How can a small protein hold on to a surface where oily side chains lie among charged and polar ones? It has to cover the nonpolar patches without leaving the neighbouring charges cut off from both water and a partner. That is the problem at this site on bacterial holo-[acyl-carrier-protein] synthase, a site built mainly from helices and loops.

Target sequence: MYKIGVDIVNVSRIKKAILNNEYFLKKVFSEKEIEYCEKRKNKYESYSARFAAKEAYLKAIGTGIVDINLNKIEIVNLESGKPNLYVNDEMIDGDVSLSHTEDTAIAYVIIKSSI

The starting minibinder, 74 residues long: SKEIMFTLEDLDDYEAVFSLPAGRRFMKIARKNVAAYLKEKGLKEVSETAFDEIMLRSYREVFGEEAYQKKIAQ

The two are predicted to dock like this:
């Protein structure tokens, strides 16, 4: 059985949070994610898509528990540019897709659920 | 090294980005607990160490003992 989650975030809200609070940046994004996003021309769109992916994952697992420490839900891109999602350093049994505009980022997560 | 300091206004940005109801509930309780701490201590900002402690207490308060034990067990 598969579970899905989708999330849409406003890029300006993520940008404001990152610029105003170094703690937000460190607790929400891993060092690998920060290194990747800081190299992007449109870095806040990249950050926002990753935030959306973390929330999409949480929606898909559906436990109703959310932590401020989201950096263990990690999006890492292959050399091809394909994003993969890892939780506690373990690749999910599923997939993730990201998209964004200047204003909005969206992520879609599918996970294979064992009964 | 350098210790990060937080105000209640900084929490507005955190609350604005959480879309999940559970995350919004957590941040609402966390804000209440930070505000109480600042008032009790007569402070305008909270240290990172104190903030982390308040966040952990708030997590336990909102999500309960089982979730808390899993979190601290890593």
């Amino acid at each position: 059985m598969y579970k899905i989650g989708v999330d849409i975030v406003n890029v300006s809200r993520i940008k404001k949070a990152i610029l105003n609070n170094e703690y937000f940046l460190k607790k929400v994004f891993s060092e690998k994610e920060i290194e990747y996003c800081e190299k992007r021309k449109n870095k806040y769109e990249s950050y926002s898509a990753r935030f959306a992916a973390k929330e999409a994952y949480l929606k898909a697992i559906g436990t109703g528990i959310v932590d401020i420490n989201l950096n263990k839900i990690e999006i890492v891109n292959l050399e091809s540019g394909k994003p993969n999602l890892y939780v506690n350093d373990e690749m999910i049994d599923g997939d993730v897709s990201l998209s964004h505009t200047e204003d909005t980022a969206i992520a879609y997560v599918i996970i294979k659920s064992s009964i | 090294s350098k210790e990060i300091m937080f105000t209640l206004e900084d929490l507005d940005d955190y609350e604005a980005v959480f879309s999940l109801p559970a995350g919004r509930r957590f941040m609402k309780i966390a804000r209440k607990n930070v505000a109480a701490y600042l008032k009790e201590k007569g402070l305008k900002e909270v240290s990172e160490t104190a903030f982390d402690e308040i966040m952990l207490r708030s997590y336990r308060e909102v999500f309960g003992e089982e979730a808390y034990q899993k979190k601290i067990a890593q």

Each mutant carries one swap in the binder and is compared with the baseline, meaning the best design so far. All structures and effects are computed, and none has been confirmed by experiment.

## Mutant 1: F6->N

With F6->N, this binder is predicted to grip the target worse. F6 sits in a binder loop and rests against the target's N21 and Y23. Asparagine is smaller and polar, so it probably covers the tyrosine ring poorly, although the mutant cannot be placed reliably enough to tell. F6 stays.

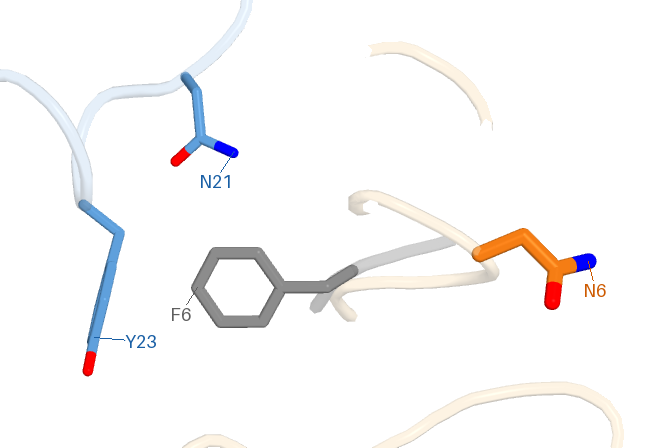
F6->N, overlaid on the baseline pose, with the old side chain in gray, the new one in orange and target N21 and Y23 in blue. In every panel, a dashed line is a polar contact in that particular model; some don't hold up in repeat predictions, and the text doesn't count them.

## Mutant 2: F51->E

With F51->E, the modelled binder appears to bind the target far less tightly. The binder's F51, on helix 3, also lies against target Y23. Glutamate leaves no trustworthy bound arrangement, plausibly because a charge that prefers water replaces a contact between two rings. The swap is dropped.

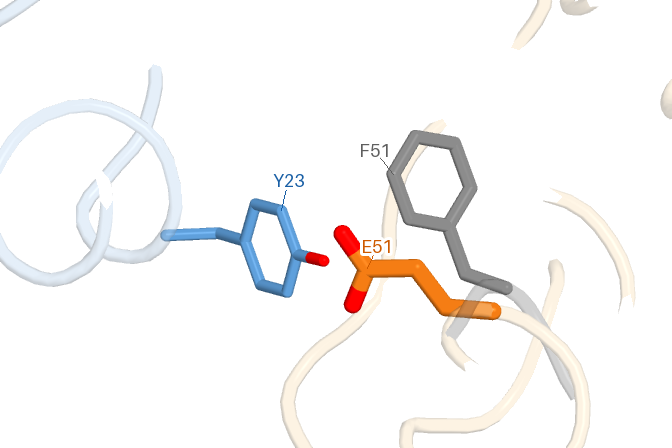
Binder swap F51->E, overlaid on the baseline pose beside target Y23.

## Mutant 3: M27->E

If the binder takes on M27->E, its engagement with the target will likely be severely impaired. M27, on helix 2, only grazes target I68, yet the mutant's position on the target becomes uncertain. So slight a contact does not explain the loss, and methionine may instead be supporting the binder's own fold. M27 is retained.

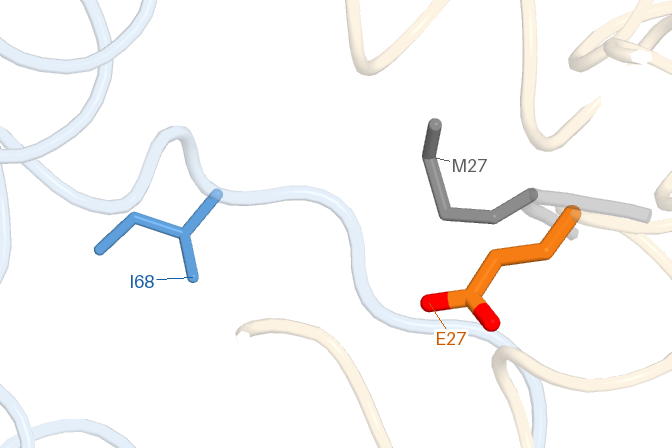
M27->E near target I68.

## Mutant 4: Y59->P

The predicted effect of Y59->P on binding is strongly negative. Y59 reaches from helix 3 to I65 and D67 in a target loop, whereas the mutant has no dependable placement. Proline lacks both the aromatic ring and the backbone NH that a helix uses for hydrogen bonding, and either absence could matter. The baseline is unchanged.

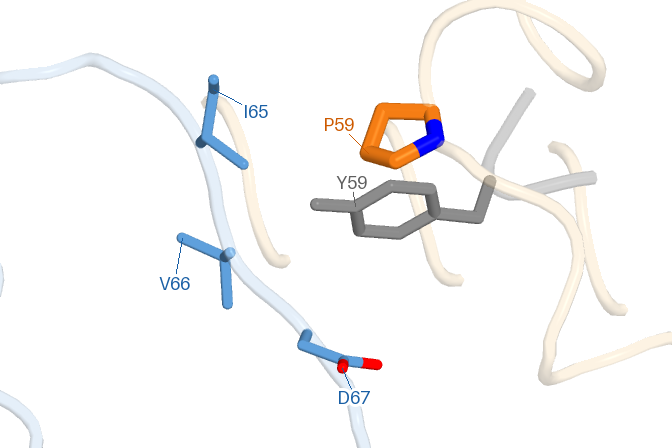
Y59->P, overlaid on the baseline pose beside target I65, V66 and D67.

## Mutant 5: V17->R

Against the baseline, V17->R likely loses on binding by a wide margin. V17, on helix 1, nestles among the target's R13, I14, F24 and F51. No convincing complex emerges with arginine, which is probably too long for this largely nonpolar pocket and would bring a positive charge close to target R13. Valine stays.

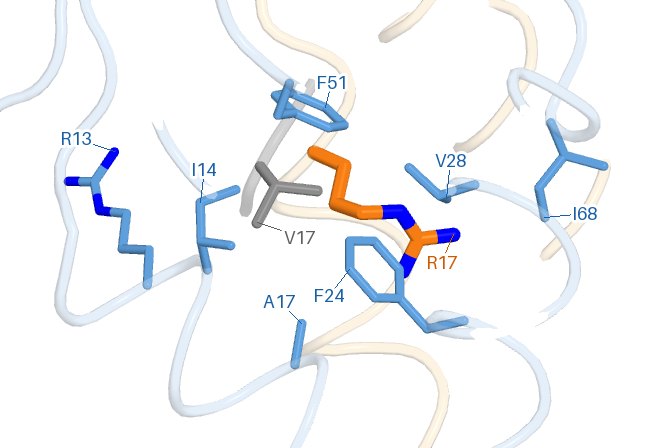
V17->R, overlaid on the baseline pose among target R13, I14, A17, F24, V28, F51 and I68.

## Mutant 6: F63->K

With F63->K, the binder's computed grip on the target is worse. F63, on helix 3, covers target I65 and V66. A flexible, charged lysine seems a poor partner for these hydrocarbon side chains, though the mutant's placement is too doubtful to show its contacts. The starting design remains the baseline.

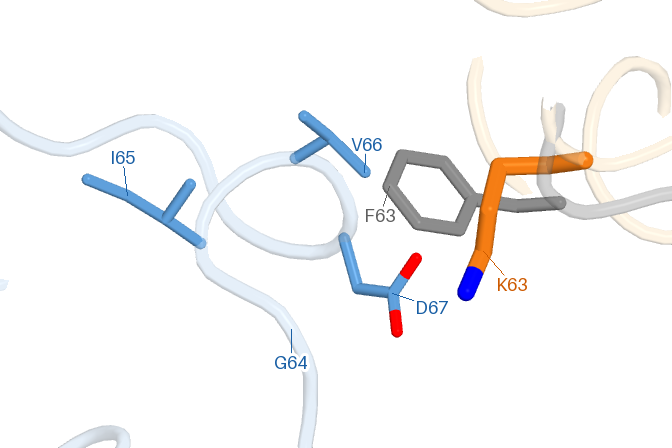
F63->K beside target G64, I65, V66 and D67.

## Mutant 7: F6->L

With F6->L, the binder is predicted to bind the target far more tightly. Leucine keeps the loop's contact with target Y23 but gives up the one with N21. Binder D10 gains a backbone hydrogen bond with target N21, while binder I4 and A22 meet target K26 and G64, respectively. Some contacts go, including the hydrogen bonds from binder D13 and Y14.

Since asparagine fares worse here, the position seems to want a hydrophobic side chain, and one smaller than phenylalanine may let its neighbours settle better. This mutant becomes the baseline.

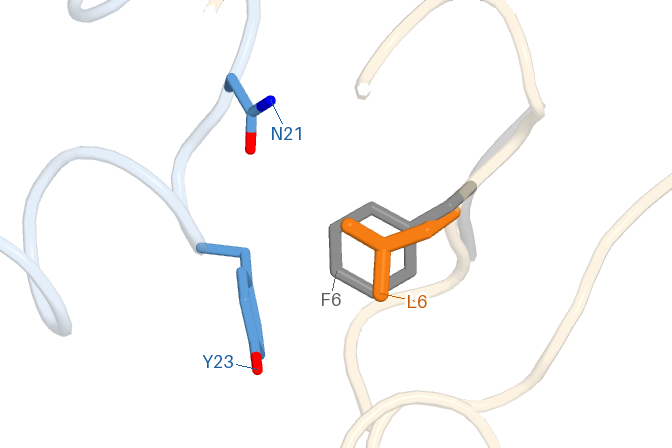
F6->L beside target N21 and Y23.

## Mutant 8: F63->D

If the binder takes on F63->D, its engagement is expected to be greatly impaired. Aspartate still touches target I65 but no longer reaches V66, and binder F18 loses target I68, among other changes. As with lysine, the likely trouble is a charge where a broad nonpolar face used to be. F63 stays.

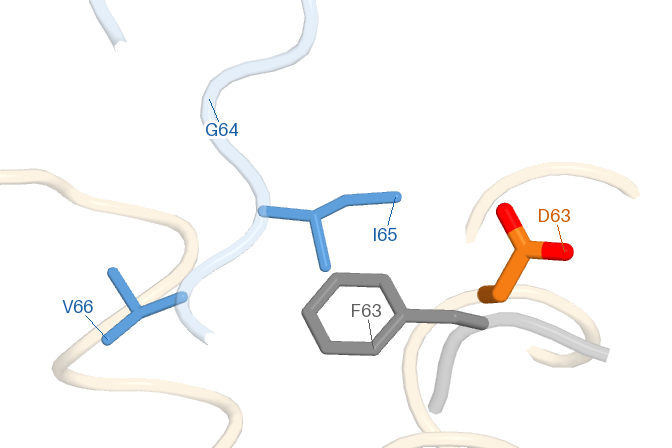
F63->D beside target G64, I65 and V66.

## Mutant 9: Y59->P

The computed effect of Y59->P, now in the design carrying L6, is strongly negative. Tyrosine's contacts with target I65 and D67 vanish, and proline makes no lasting contact of its own. Binder L20 also loses target V66. A large loss in both backgrounds suggests that the fault lies with proline at this helical position, and the swap is discarded.

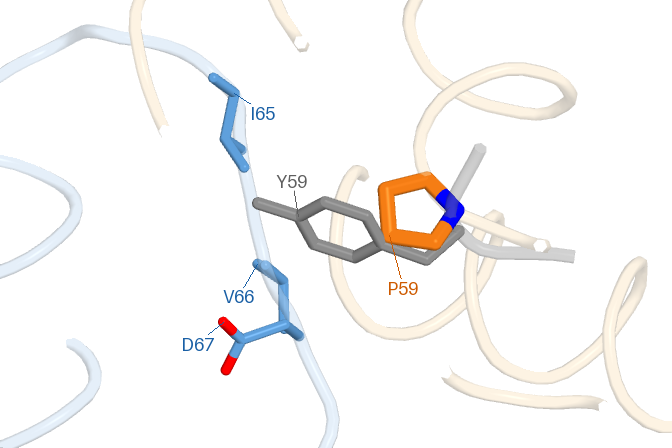
Y59->P near target I65, V66 and D67.

## Mutant 10: A67->V

Against the baseline, A67->V is predicted to lose on binding. A67, on helix 4, just brushes target I65, and the larger valine presses against it. However, binder Y14, F18 and M55 all lose contact with target I68. Those losses may outweigh the gains, so one new contact is a poor guide to a whole interface. Alanine stays.

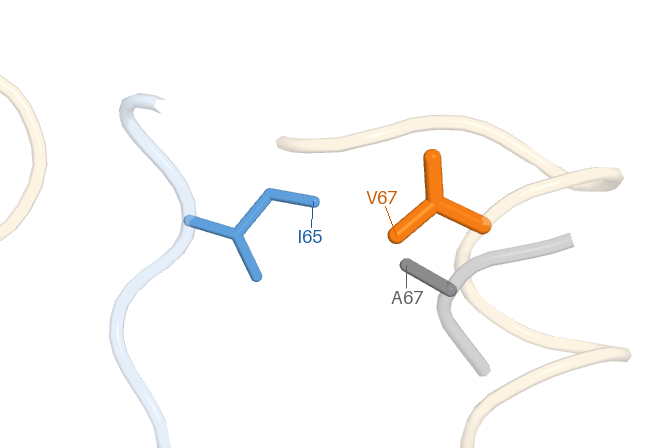
A67->V beside target I65.

## Mutant 11: A30->V

With A30->V, this binder is expected to grip the target far worse. Neither residue at this helix 2 position makes a consistent contact with the target, so the cause appears indirect. Valine is bulkier and less suited to a helix, and may disturb the binder's internal packing. Among the shifts elsewhere, binder D10 and Y14 stop resting on target N21 and I68, respectively. The baseline holds.

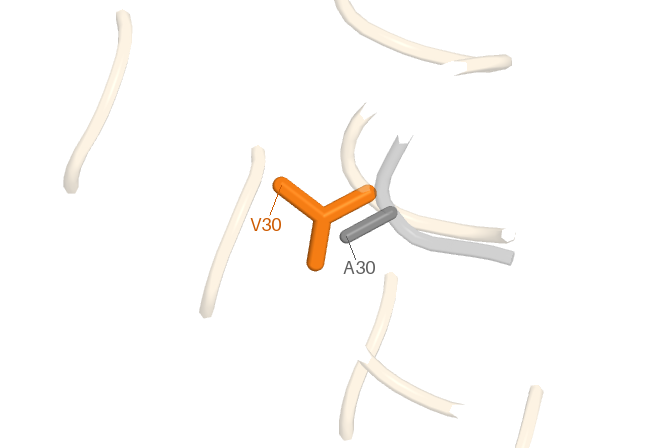
A30->V, with no target residue close enough to be drawn.

## Mutant 12: F26->L

With F26->L, the modelled binder appears to bind more tightly. F26, on helix 2, leans on target I68, whereas leucine only skims target V66, D67 and I68. Elsewhere, binder M5 gains a backbone hydrogen bond with target N21, binder D10 changes how it bonds to that residue, and binder D13 shifts its packing from target A17 to K16.

The lighter local contact does not explain the gain, but the smaller side chain may let the whole binder seat better. L26 joins L6 in the baseline.

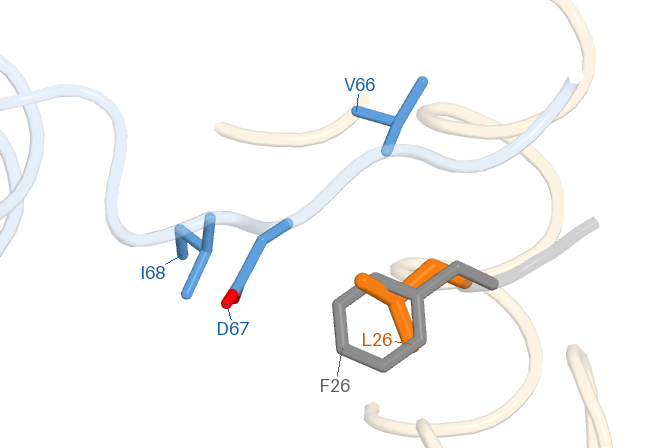
F26->L beside target V66, D67 and I68.

## Mutant 13: V17->W

If the binder takes on V17->W, its engagement will likely be badly impaired. Tryptophan keeps target F24 but loses the pocket's R13, I14 and F51, lying against target N21 instead. Binder M5 and D10 lose their hydrogen bonds to that asparagine. Together with the arginine result, this suggests a pocket too small for large side chains. V17 is kept.

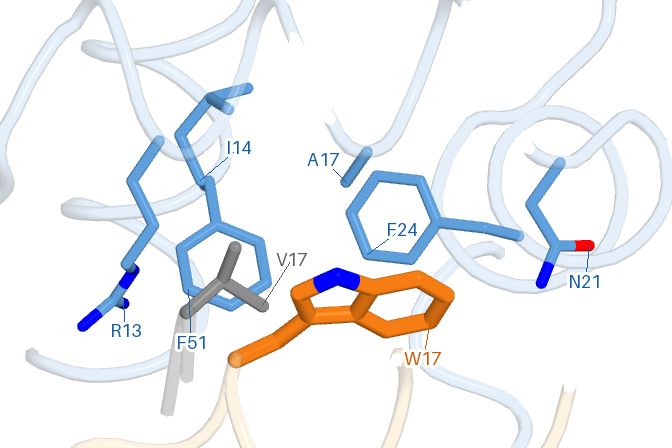
V17->W among target R13, I14, A17, N21, F24 and F51.

## Mutant 14: F63->I

The predicted effect of F63->I on binding is strongly negative. Where phenylalanine covers target I65 and V66, isoleucine hardly reaches I65, and binder F18 also loses target V66. Being hydrophobic is apparently not enough here, since lysine, aspartate and isoleucine all fall short and all lack the broad, flat ring. F63 remains.

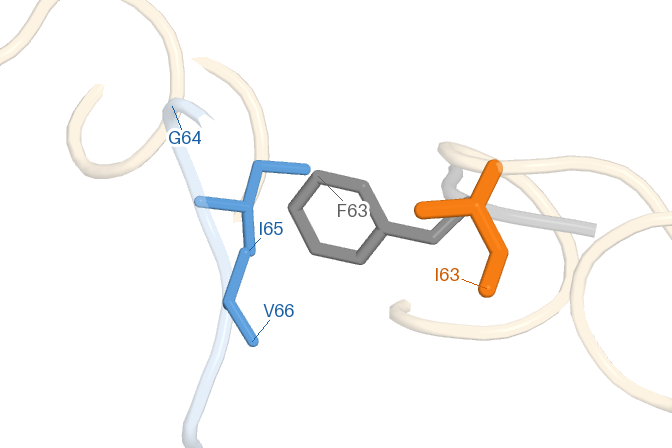
F63->I beside target G64, I65 and V66.

## Mutant 15: Y14->M

Against the baseline, Y14->M likely wins on binding. In the current baseline, Y14 on helix 1 lies against target F24 and hydrogen bonds to its backbone. Methionine gives up that bond but touches both target Y23 and F24, while binder F18 regains target I68. A flexible nonpolar chain may fit these rings better than rigid tyrosine does. M14 is carried forward with L6 and L26.

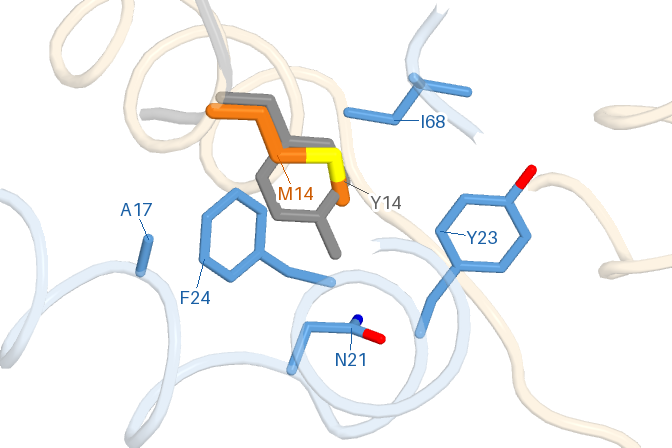
Y14->M among target A17, N21, Y23, F24 and I68.

## Mutant 16: L20->K

With L20->K, the binder's predicted grip is worse. L20, in the loop after helix 1, contacts target E55, L58, K59 and V66 and makes a backbone hydrogen bond to E55. Lysine keeps only K59 and V66, and binder S19 loses its hydrogen bonds to target E55 too. No salt bridge forms with that glutamate, and a positive charge beside target K59 may unsettle the loop. Leucine stays.

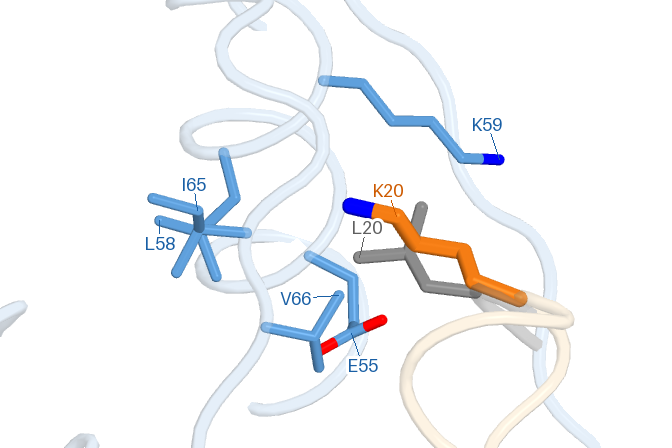
L20->K among target E55, L58, K59, I65 and V66.

## Mutant 17: L6->G

With L6->G, the binder is computed to bind far less tightly. In this baseline L6 rests on target N21 and Y23, while the glycine mutant finds no reliable position. Removing the side chain probably uncovers the tyrosine and loosens the loop, so the benefit of going smaller has a limit. L6 is retained.

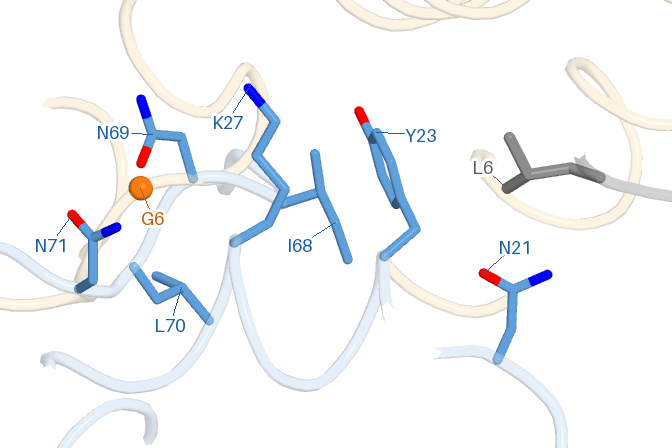
L6->G, overlaid on the baseline pose, with target residues including N21, Y23, K27 and I68.

## Mutant 18: Y59->H

If the binder takes on Y59->H, its engagement with the target will likely be preserved. Histidine keeps the contact with target D67, though it loses I65. Unlike proline, it offers an aromatic ring and an ordinary backbone, which may be enough here. With no clear gain, the baseline keeps Y59.

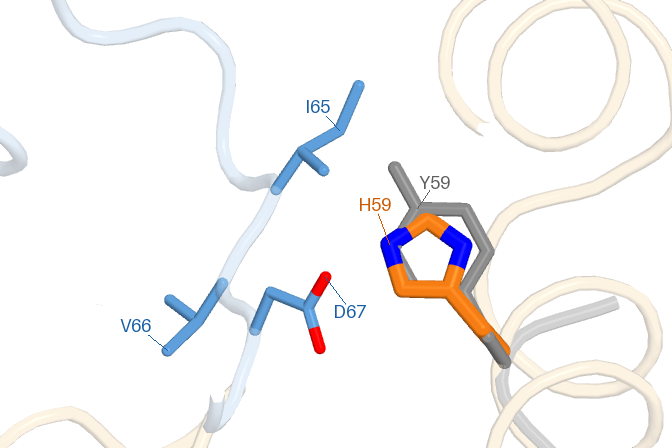
Y59->H beside target I65, V66 and D67.

## What the predictions favor

The best design of the series is mutant 15, which combines F6->L, F26->L and Y14->M and is predicted to bind far better than the start.

Its sequence: SKEIMLTLEDLDDMEAVFSLPAGRRLMKIARKNVAAYLKEKGLKEVSETAFDEIMLRSYREVFGEEAYQKKIAQ

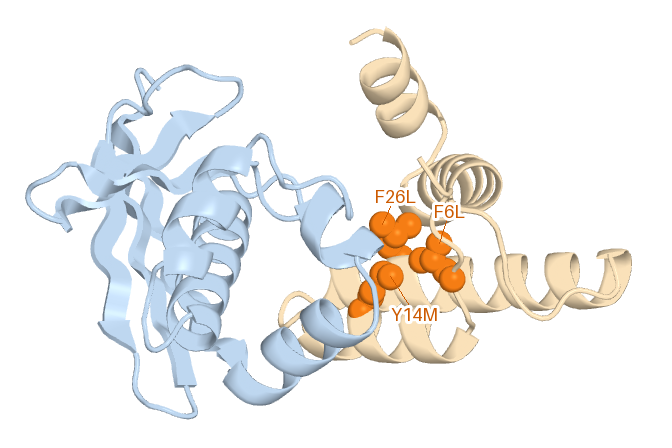
The final complex, with the target in pale blue, the binder in pale orange and the side chains that differ from the start as orange spheres.

The predictions favor nonpolar side chains sized to each patch. Around target Y23 and F24, they prefer leucine at binder position 6, methionine at 14 and phenylalanine at 51, with a compact valine at 17 for the adjoining pocket. Along the target loop from I65 to I68, they favor phenylalanine at binder position 63, tyrosine or histidine at 59, and leucine over phenylalanine at 26. Binder L20 spans the surface from target E55 to V66.

Polar contacts complete the modelled interface, although no swap tests them in isolation. Binder S19 hydrogen bonds to target D7 and E55, and binder M5 and D10 to target N21. Binder D13, E48, D52 and K71 form salt bridges with target K16, K26, K27 and D67, respectively.

The predictions argue against putting charges at the binder's nonpolar contact positions, a large residue at 17, asparagine or glycine at 6, or proline at 59, and against giving up the ring at 63. They also favor keeping binder M27, A30 and A67, where a swap can be costly even though the original residue has little or no contact with the target.